Side-chain replacements in a nanobody designed against the REDY-like protein HapK

The site on HapK, a REDY-like protein from Actinomycetes, poses a problem of mixed chemistry. Its largely helical surface sets leucine, phenylalanine and proline among acidic and basic side chains, so a binder must cover nonpolar patches while leaving the neighboring charges either paired or exposed to water. All structures and binding effects described here are computed, and none has been measured.

Target sequence: MAVSAINMFRLRPGVDAADFESFSAELDRPTCLQFDVVLDFNVYLVDDGDPAHPHVIEVMTVASWPEWEKVRDNASELRPVVSRFDELVEPGSVTTYLTRHSLLPQEI

Starting nanobody (VHH) sequence: QVQLVETGGGLVQPGGSLRLSCTASGFTSSSFAPTWYRQAPGKQRELVAVIFNYDGYTNYTDSVRGRFTISRDNTKNMVYLQMNSLKPEDTAVYYCNVAGSKSWGQGTQVTVSS

Predicted starting complex, target first:
């Protein structure tokens, strides 16, 4: 069953949005999207100025969460992704929600 | 369609050096990070190195860190892998690519043997 993982997190002090956007565009998104299990991956920058809010929200939709976990934990292509993510993202700030798509019509 | 051509492989003694080159014809601009991979016989292809186009950030798999250097020449549309202090376990076919591409060239064989 498809799962949309919603990740929310803060960037480390001194890391700006452009640093994260470059990582996302050049490495993270293309690397993840090459795997058939990854259906979609979108990145949103939180721009409301509230110091209590996350800086980034990511939504990755996968066809199977267990299959994604196997890929994430074993694919060598993801090692530099994880390493760079850890350099940019404030430790302990990641909150993840595993969700499913609502089956009700979304278009009005 | 991007065609990737790897060159510079060969036979070298342990402790030796090689420089691999990658050209990408039809490369109309990957905004994705250039990468090098390798595949030893009987093993899965593994990432060796990545370089960002935007800020030049580099990263390497642990087994090559400090010995290999990825670089690029944007004016010639070339990506390089300098391999120093080569070990027998570096023996593999080496491939260049860009992050996320499923299209592979033929690779270049590197053999490190006494």
């Amino acid at each position: 069953m498809a799962v949309s993982a919603i990740n929310m997190f803060r960037l480390r002090p001194g890391v700006d949005a452009a640093d994260f956007e470059s990582f996302s565009a050049e490495l993270d998104r293309p690397t993840c999207l090459q795997f058939d299990v990854v259906l979609d991956f979108n990145v949103y920058l939180v721009d409301d100025g509230d110091p209590a809010h996350p800086h980034v929200i990511e939504v990755m939709t996968v066809a199977s969460w267990p299959e994604w976990e196997k890929v994430r934990d074993n694919a060598s292509e993801l090692r530099p992704v994880v390493s760079r993510f850890d350099e940019l993202v404030e430790p302990g700030s990641v909150t993840t929600y595993l969700t499913r798509h609502s089956l009700l019509p979304q278009e009005i | 369609q991007v065609q990737l051509v790897e060159t510079g492989g060969g036979l070298v003694q342990p402790g030796g050096s090689l420089r691999l080159s990658c050209t990408a014809s039809g490369f109309t601009s990957s905004s994705f990070a250039p990468t090098w991979y390798r595949q030893a016989p009987g093993k899965q292809r593994e990432l060796v190195a990545v370089i960002f186009n935007y800020d030049g950030y580099t990263n390497y798999t642990d087994s090559v860190r400090g010995r290999f250097t990825i670089s690029r020449d944007n004016t010639k549309n070339m990506v390089y892998l300098q391999m120093n202090s080569l070990k027998p376990e570096d023996t593999a076919v080496y491939y260049c690519n860009v992050a996320g591409s499923k299209s592979w060239g033929q690779g270049t064989q590197v053999t490190v043997s006494s």

Residues are numbered sequentially along each chain, without an antibody numbering scheme. In the starting model, the binder's CDR1 lies against target Glu26 and Pro30, CDR2 spans target residues from Ser22 to Glu87, and CDR3 reaches target Leu27, Pro30, Gln34 and Asp36. The framework adds contacts around target Glu77 and Pro80. Every replacement is made in the binder, on the best design so far.

Trial 1. For Asn53→Thr/Gly100→Leu, the computed result is much weaker binding. Asn53 in CDR2 originally rests against target Glu26 and hydrogen-bonds to it through the backbone, while Gly100 in CDR3 only grazes target Pro30, Thr31 and Gln34. The variant has no reliable bound arrangement, so its contacts cannot show which replacement is responsible. The starting design is retained.

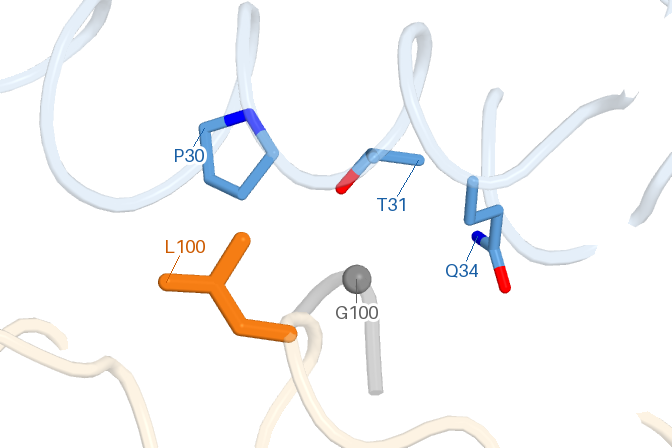
Gly100→Leu overlaid on the earlier design's pose near target Pro30, Thr31 and Gln34, with the old side chain gray, the new one orange and target residues blue. The close-ups each come from a single predicted structure, whose polar contacts are dashed; only those that persist from model to model count as bonds in the text.

Trial 2. Val50→Leu/Gly100→Ala is predicted to give a worse binder. Both larger side chains make fuller contact, Leu50 in CDR2 with target Leu27 and Pro80, and Ala100 with target Pro30. However, binder Tyr37 loses its contact with target Glu77, and binder Leu47 and Asn59 lose hydrogen bonds to target Ser76 and Ser83. The added bulk may shift the binder enough to cost more than it gains, and the pair is dropped.

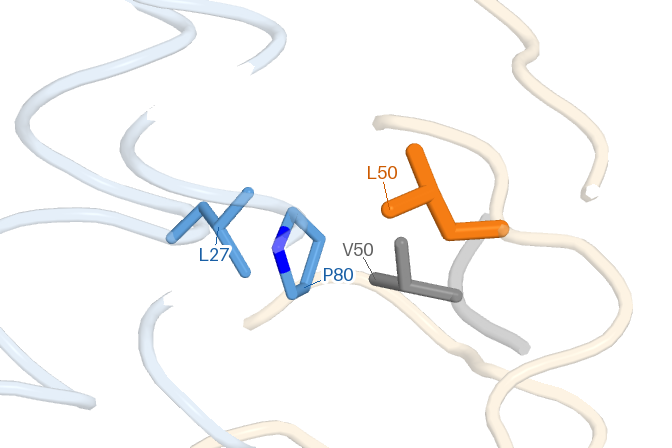
Val50→Leu beside target Leu27 and Pro80.

Trial 3. Versus the best design so far, Phe32→Asn/Ala99→Met is expected to bind better. Asn32 in CDR1 keeps the phenylalanine's contact with target Pro30. In CDR3, Ala99 touches target Leu27 and Pro30, whereas the long, flexible Met99 reaches Leu27, Thr31 and Glu77, plausibly filling space between the helices. Binder Tyr37 and Asn53 gain hydrogen bonds to target Glu77 and Glu26, respectively, although binder Tyr57 loses one to target Glu87. Neither replacement can be credited alone, and both are carried forward.

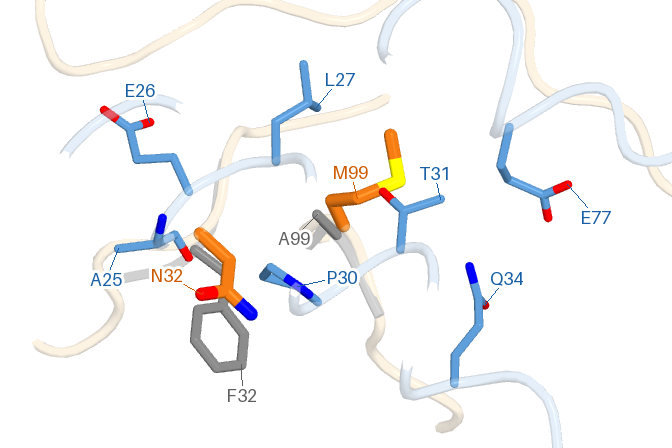
Phe32→Asn/Ala99→Met with target Glu26, Leu27, Pro30, Thr31 and Glu77.

Trial 4. When Phe52→Met/Gly100→Phe is modeled, the stability of the complex is about unchanged. Met52 in CDR2 covers the same target residues as the ring it replaces, Ser22, Phe23 and Glu26, while Phe100 finds no lasting partner. Elsewhere, gains and losses may cancel: binder Tyr54 trades target Asp19 for Ala18, binder Tyr57 gains a hydrogen bond to the backbone of target Pro80, and binder Tyr37 loses its bond to target Glu77. The pair is not adopted.

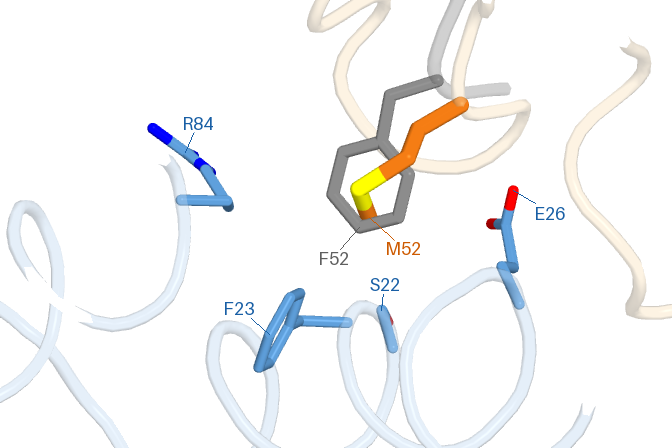
Phe52→Met beside target Ser22, Phe23 and Glu26.

Trial 5. Tyr57→Trp, compared with the best design so far, produces much tighter predicted binding. The CDR2 tyrosine hydrogen-bonds to target Ser83 and lies against target Arg84. Tryptophan keeps the Arg84 contact, extends over target Pro80 and hydrogen-bonds to target Glu87 instead. The indole probably suits this spot because its broad face covers proline and arginine while its NH can donate to a carboxylate. This single replacement is carried forward.

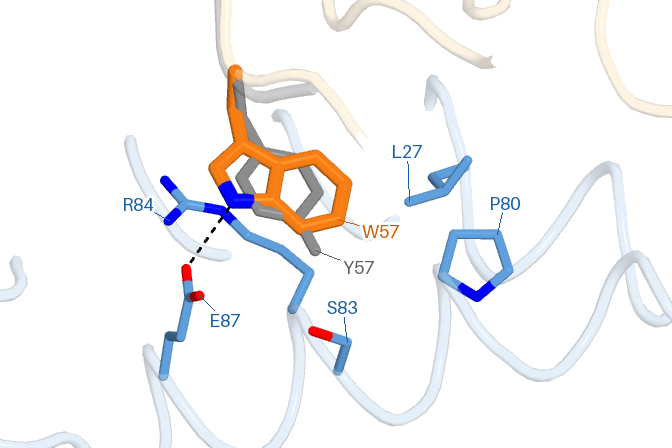
Tyr57→Trp among target Pro80, Ser83, Arg84 and Glu87.

Trial 6. Calculation for Asn53→Thr/Asp55→Asn gives weaker binding. Thr53 preserves the hydrogen bonds to target Glu26 but no longer nestles against it. Asp55 in CDR2 forms a salt bridge with target Arg84, which the neutral Asn55 scarcely contacts, and binder Tyr54 also loses its packing against target Asp19. The missing charge pair is a likely contributor, though it is not tested alone here. Neither replacement is kept.

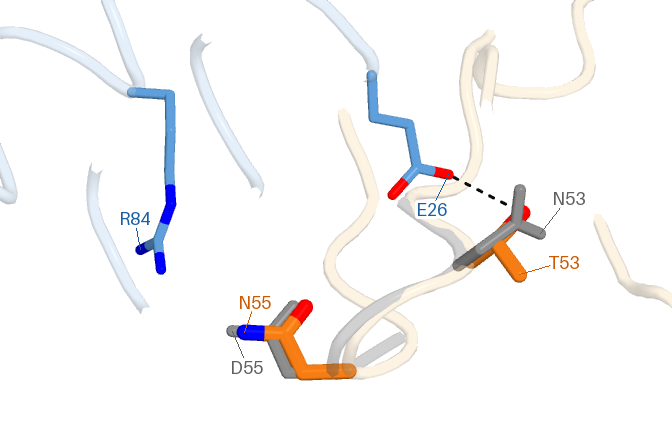
Asn53→Thr/Asp55→Asn with target Glu26 and Arg84.

Trial 7. Tyr54→Glu/Gly100→Lys is predicted to yield a far poorer binder. Tyr54 in CDR2 lies against target Asp19 and Ser22, hydrogen-bonds to Asp19 and makes a backbone hydrogen bond to target Glu26; Gly100 only skims target Pro30 and Gln34. No dependable complex emerges for the variant. A glutamate could be repelled by this acidic patch, but the lysine may also contribute. The pair is discarded.

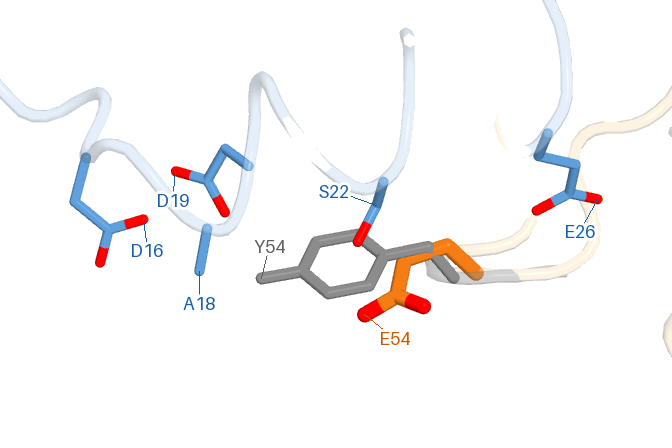
Tyr54→Glu near target Asp16, Asp19, Ser22 and Glu26.

Trial 8. Relative to the best design so far, Asn59→Trp is expected to bind about equally well. Binder Asn59 touches target Pro80, and the tryptophan adds contact with target Arg79. The position evidently has room for a large ring, but more contact does not by itself improve the prediction. Asn59 is retained.

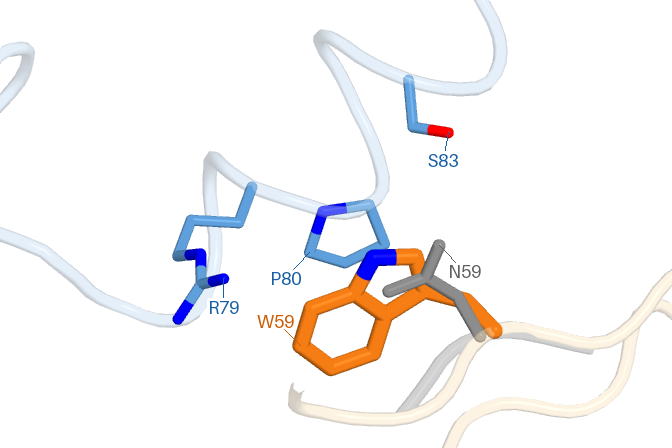
Asn59→Trp beside target Arg79, Pro80 and Ser83.

Trial 9. Modeling Asn53→Ser/Trp57→Tyr strongly destabilizes the complex. Of the asparagine's interactions with target Glu26, the shorter Ser53 keeps only the backbone hydrogen bond. Tyr57 touches target Arg84 and Glu87 and bonds to target Ser83, but gives up the cover over Pro80 and the hydrogen bond to Glu87. Trial 5 suggests that this reversal is costly in itself, leaving the serine's share uncertain. Both are rejected.

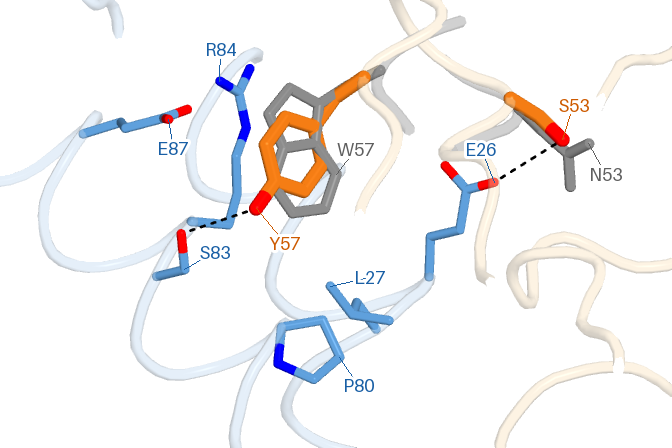
Asn53→Ser/Trp57→Tyr with target Glu26, Pro80, Ser83, Arg84 and Glu87.

Trial 10. Ser31→Lys/Gly100→Arg, set against the best design so far, produces much looser predicted binding. Lys31 in CDR1, like the serine, only brushes target Glu26. Arg100 goes beyond the glycine's slight contact to lie against target Pro30, Leu33 and Gln34, while binder Lys102 stops packing against Gln34. A charge on a largely nonpolar patch, close to Lys102, may be unfavorable, but the contacts do not fully explain so large a loss. The pair is dropped.

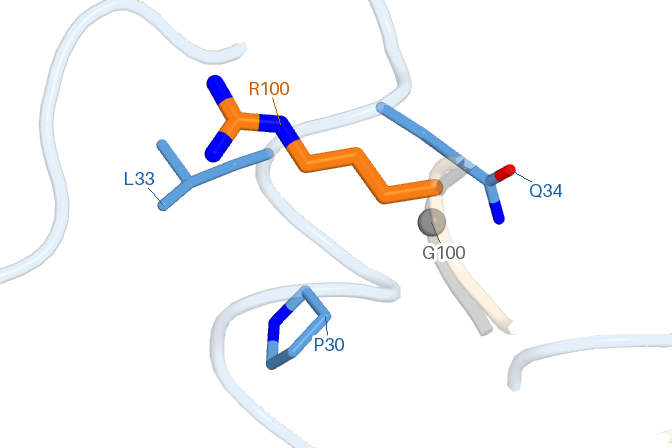
Gly100→Arg beside target Pro30, Leu33 and Gln34.

Trial 11. For Asp55→Pro, the computed binding is much weaker. The replacement removes the carboxylate that pairs with target Arg84, and the variant cannot be placed on the target with confidence. Proline also restricts the backbone and lacks an amide hydrogen, so distortion of CDR2 may add to the loss of charge. Asp55 stays.

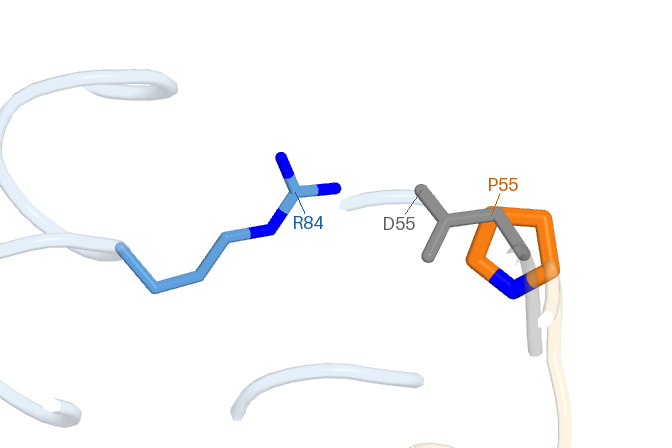
Asp55→Pro near target Arg84.

Trial 12. Tyr54→Asn/Asp55→Asn is predicted to make a much worse binder. Asn54 keeps the backbone hydrogen bond to target Glu26, and both touches and hydrogen-bonds to target Ser22, but it loses the tyrosine's contacts with target Asp19. Asn55 again forfeits the salt bridge to target Arg84, and binder Ala33 no longer rests against Glu26. The new hydrogen bond apparently cannot offset these losses, and neither replacement is kept.

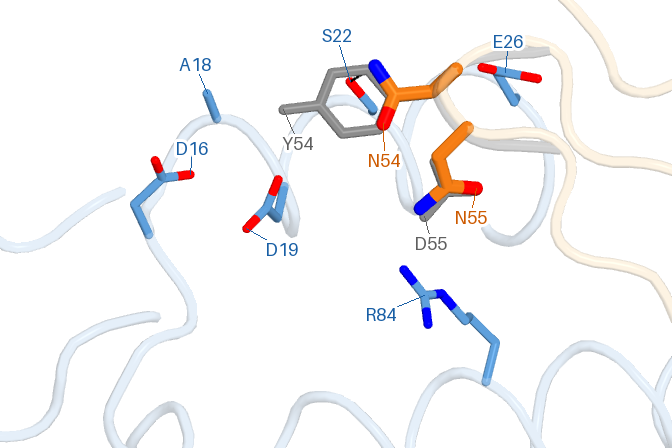
Tyr54→Asn/Asp55→Asn with target Asp19, Ser22, Glu26 and Arg84.

Trial 13. Versus the best design so far, Ala33→Trp/Lys102→Gln is expected to bind far worse. Ala33 in CDR1 sits against target Glu26, joined to it by a hydrogen bond between the two backbones. Lys102 in CDR3 lies along target Gln34, bonds to its backbone and forms a salt bridge with target Asp36. The variant's position on the target is unresolved; crowding at the first site or loss of charge at the second could be responsible. The pair is discarded.

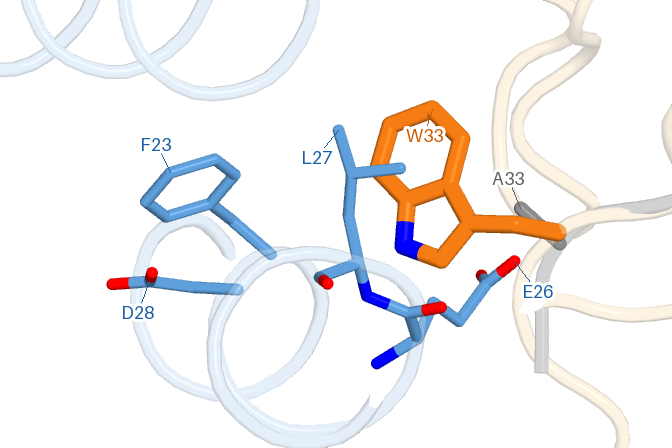
Ala33→Trp overlaid on the earlier design's pose near target Phe23, Glu26, Leu27 and Asp28.

Trial 14. When Thr28→Ser/Phe52→Leu is modeled, the complex is stabilized. Neither threonine nor serine at position 28 in CDR1 makes lasting contact with the target. Leu52 gives up target Ser22 and Phe23, keeps Glu26 and gains Leu27, a natural partner for an aliphatic side chain. Binder Met99 adds contact with target Pro30, and binder Tyr54 gains target Ala18 while losing its hydrogen bond to Asp19. Location makes the leucine the likelier cause, but it is not isolated, and both replacements are carried forward.

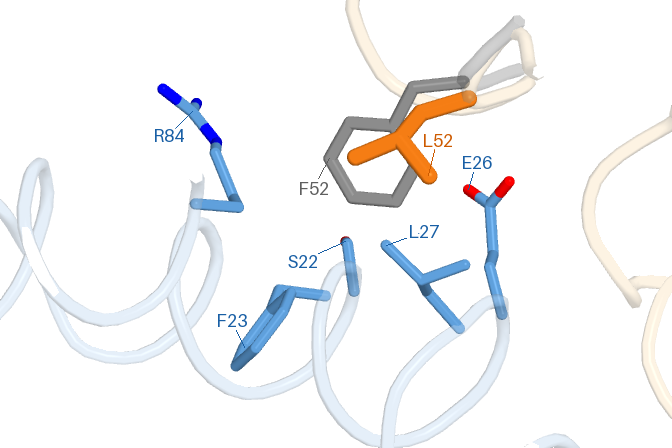
Phe52→Leu among target Ser22, Phe23, Glu26 and Leu27.

Trial 15. Asp55→Asn/Gly100→Leu, compared with the best design so far, gives much looser predicted binding. Asn55 loses the salt bridge to target Arg84, and Leu100 offers no persistent contact in place of the glycine's slight ones. Binder Tyr37 also loses its hydrogen bond to target Glu77, while binder Tyr54 and Met99 part from target Ala18 and Thr31, respectively. These scattered losses suggest a shift across the interface, and the pair is rejected.

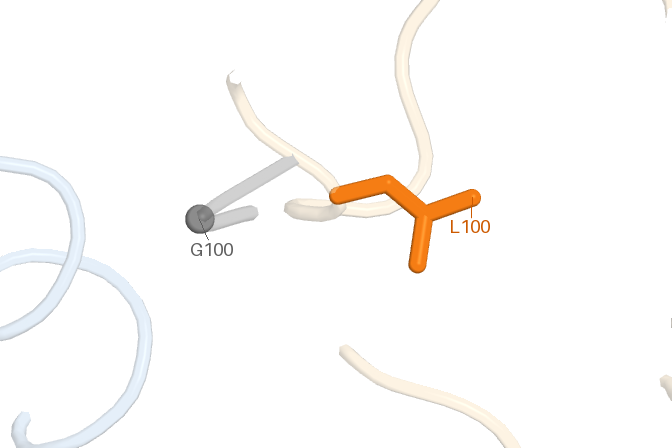
Gly100→Leu with the earlier binder overlaid on the new pose, where no target residue is close enough to be drawn.

Trial 16. Computed for Ala33→Trp, binding is much weaker. The tryptophan loses the alanine's packing and backbone hydrogen bond with target Glu26 and makes no stable contact of its own. Binder Asn32 also leaves target Pro30, and binder Tyr37 and Asn53 lose hydrogen bonds to target Glu77 and Glu26. The indole is probably too large for a place where the backbones approach so closely, which could by itself account for trial 13. Ala33 stays.

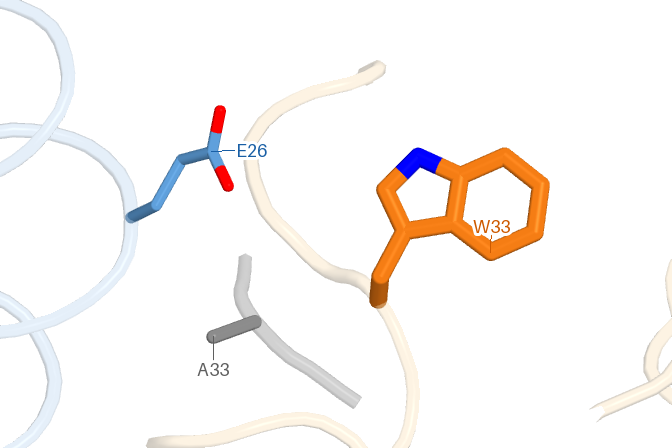
Ala33→Trp near target Glu26.

The best design overall is that of trial 14, carrying Thr28→Ser/Phe32→Asn/Phe52→Leu/Tyr57→Trp/Ala99→Met. It is predicted to bind much better than the starting design, and its interface is modeled with confidence.

Final sequence: QVQLVETGGGLVQPGGSLRLSCTASGFSSSSNAPTWYRQAPGKQRELVAVILNYDGWTNYTDSVRGRFTISRDNTKNMVYLQMNSLKPEDTAVYYCNVMGSKSWGQGTQVTVSS

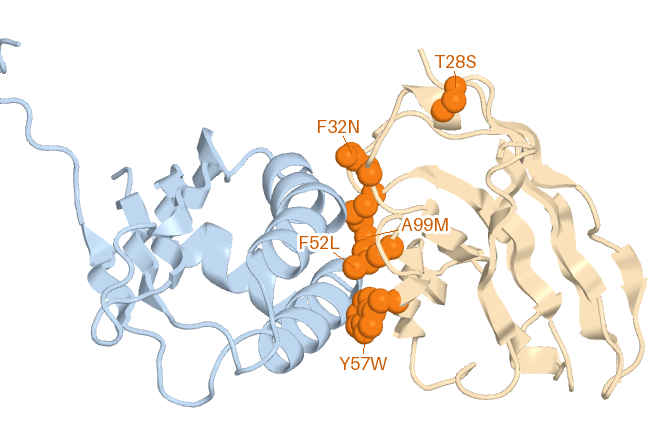
The whole final complex, with the target pale blue, the binder pale orange and side chains that differ from the start as orange spheres.

The predictions favor a binder that holds target Glu26 closely, with a small residue at binder position 33 and hydrogen bonds from Asn53 and the Tyr54 backbone. The clearest gain comes from tryptophan at binder position 57, covering target Pro80 and Arg84 and bonding to Glu87. An acidic residue is favored at position 55, since every variant lacking Asp55 and its salt bridge to Arg84 fares worse. Around target Leu27, the models favor aliphatic side chains at binder positions 52 and 99, although each arrives with a second replacement. Binder Tyr37 and Leu47 support the interface at target Ser76, Glu77 and Pro80, and binder Lys102 pairs with target Asp36.

The predictions argue against tryptophan at binder position 33, proline at 55 and, less directly, shortening Asn53 or exchanging Tyr54 for a smaller polar or acidic residue. Extra bulk at position 59 brings no predicted benefit. No variant that replaces binder Gly100 improves, but it is never changed alone and one with phenylalanine is neutral, so glycine is a reasonable default there without being a demonstrated requirement.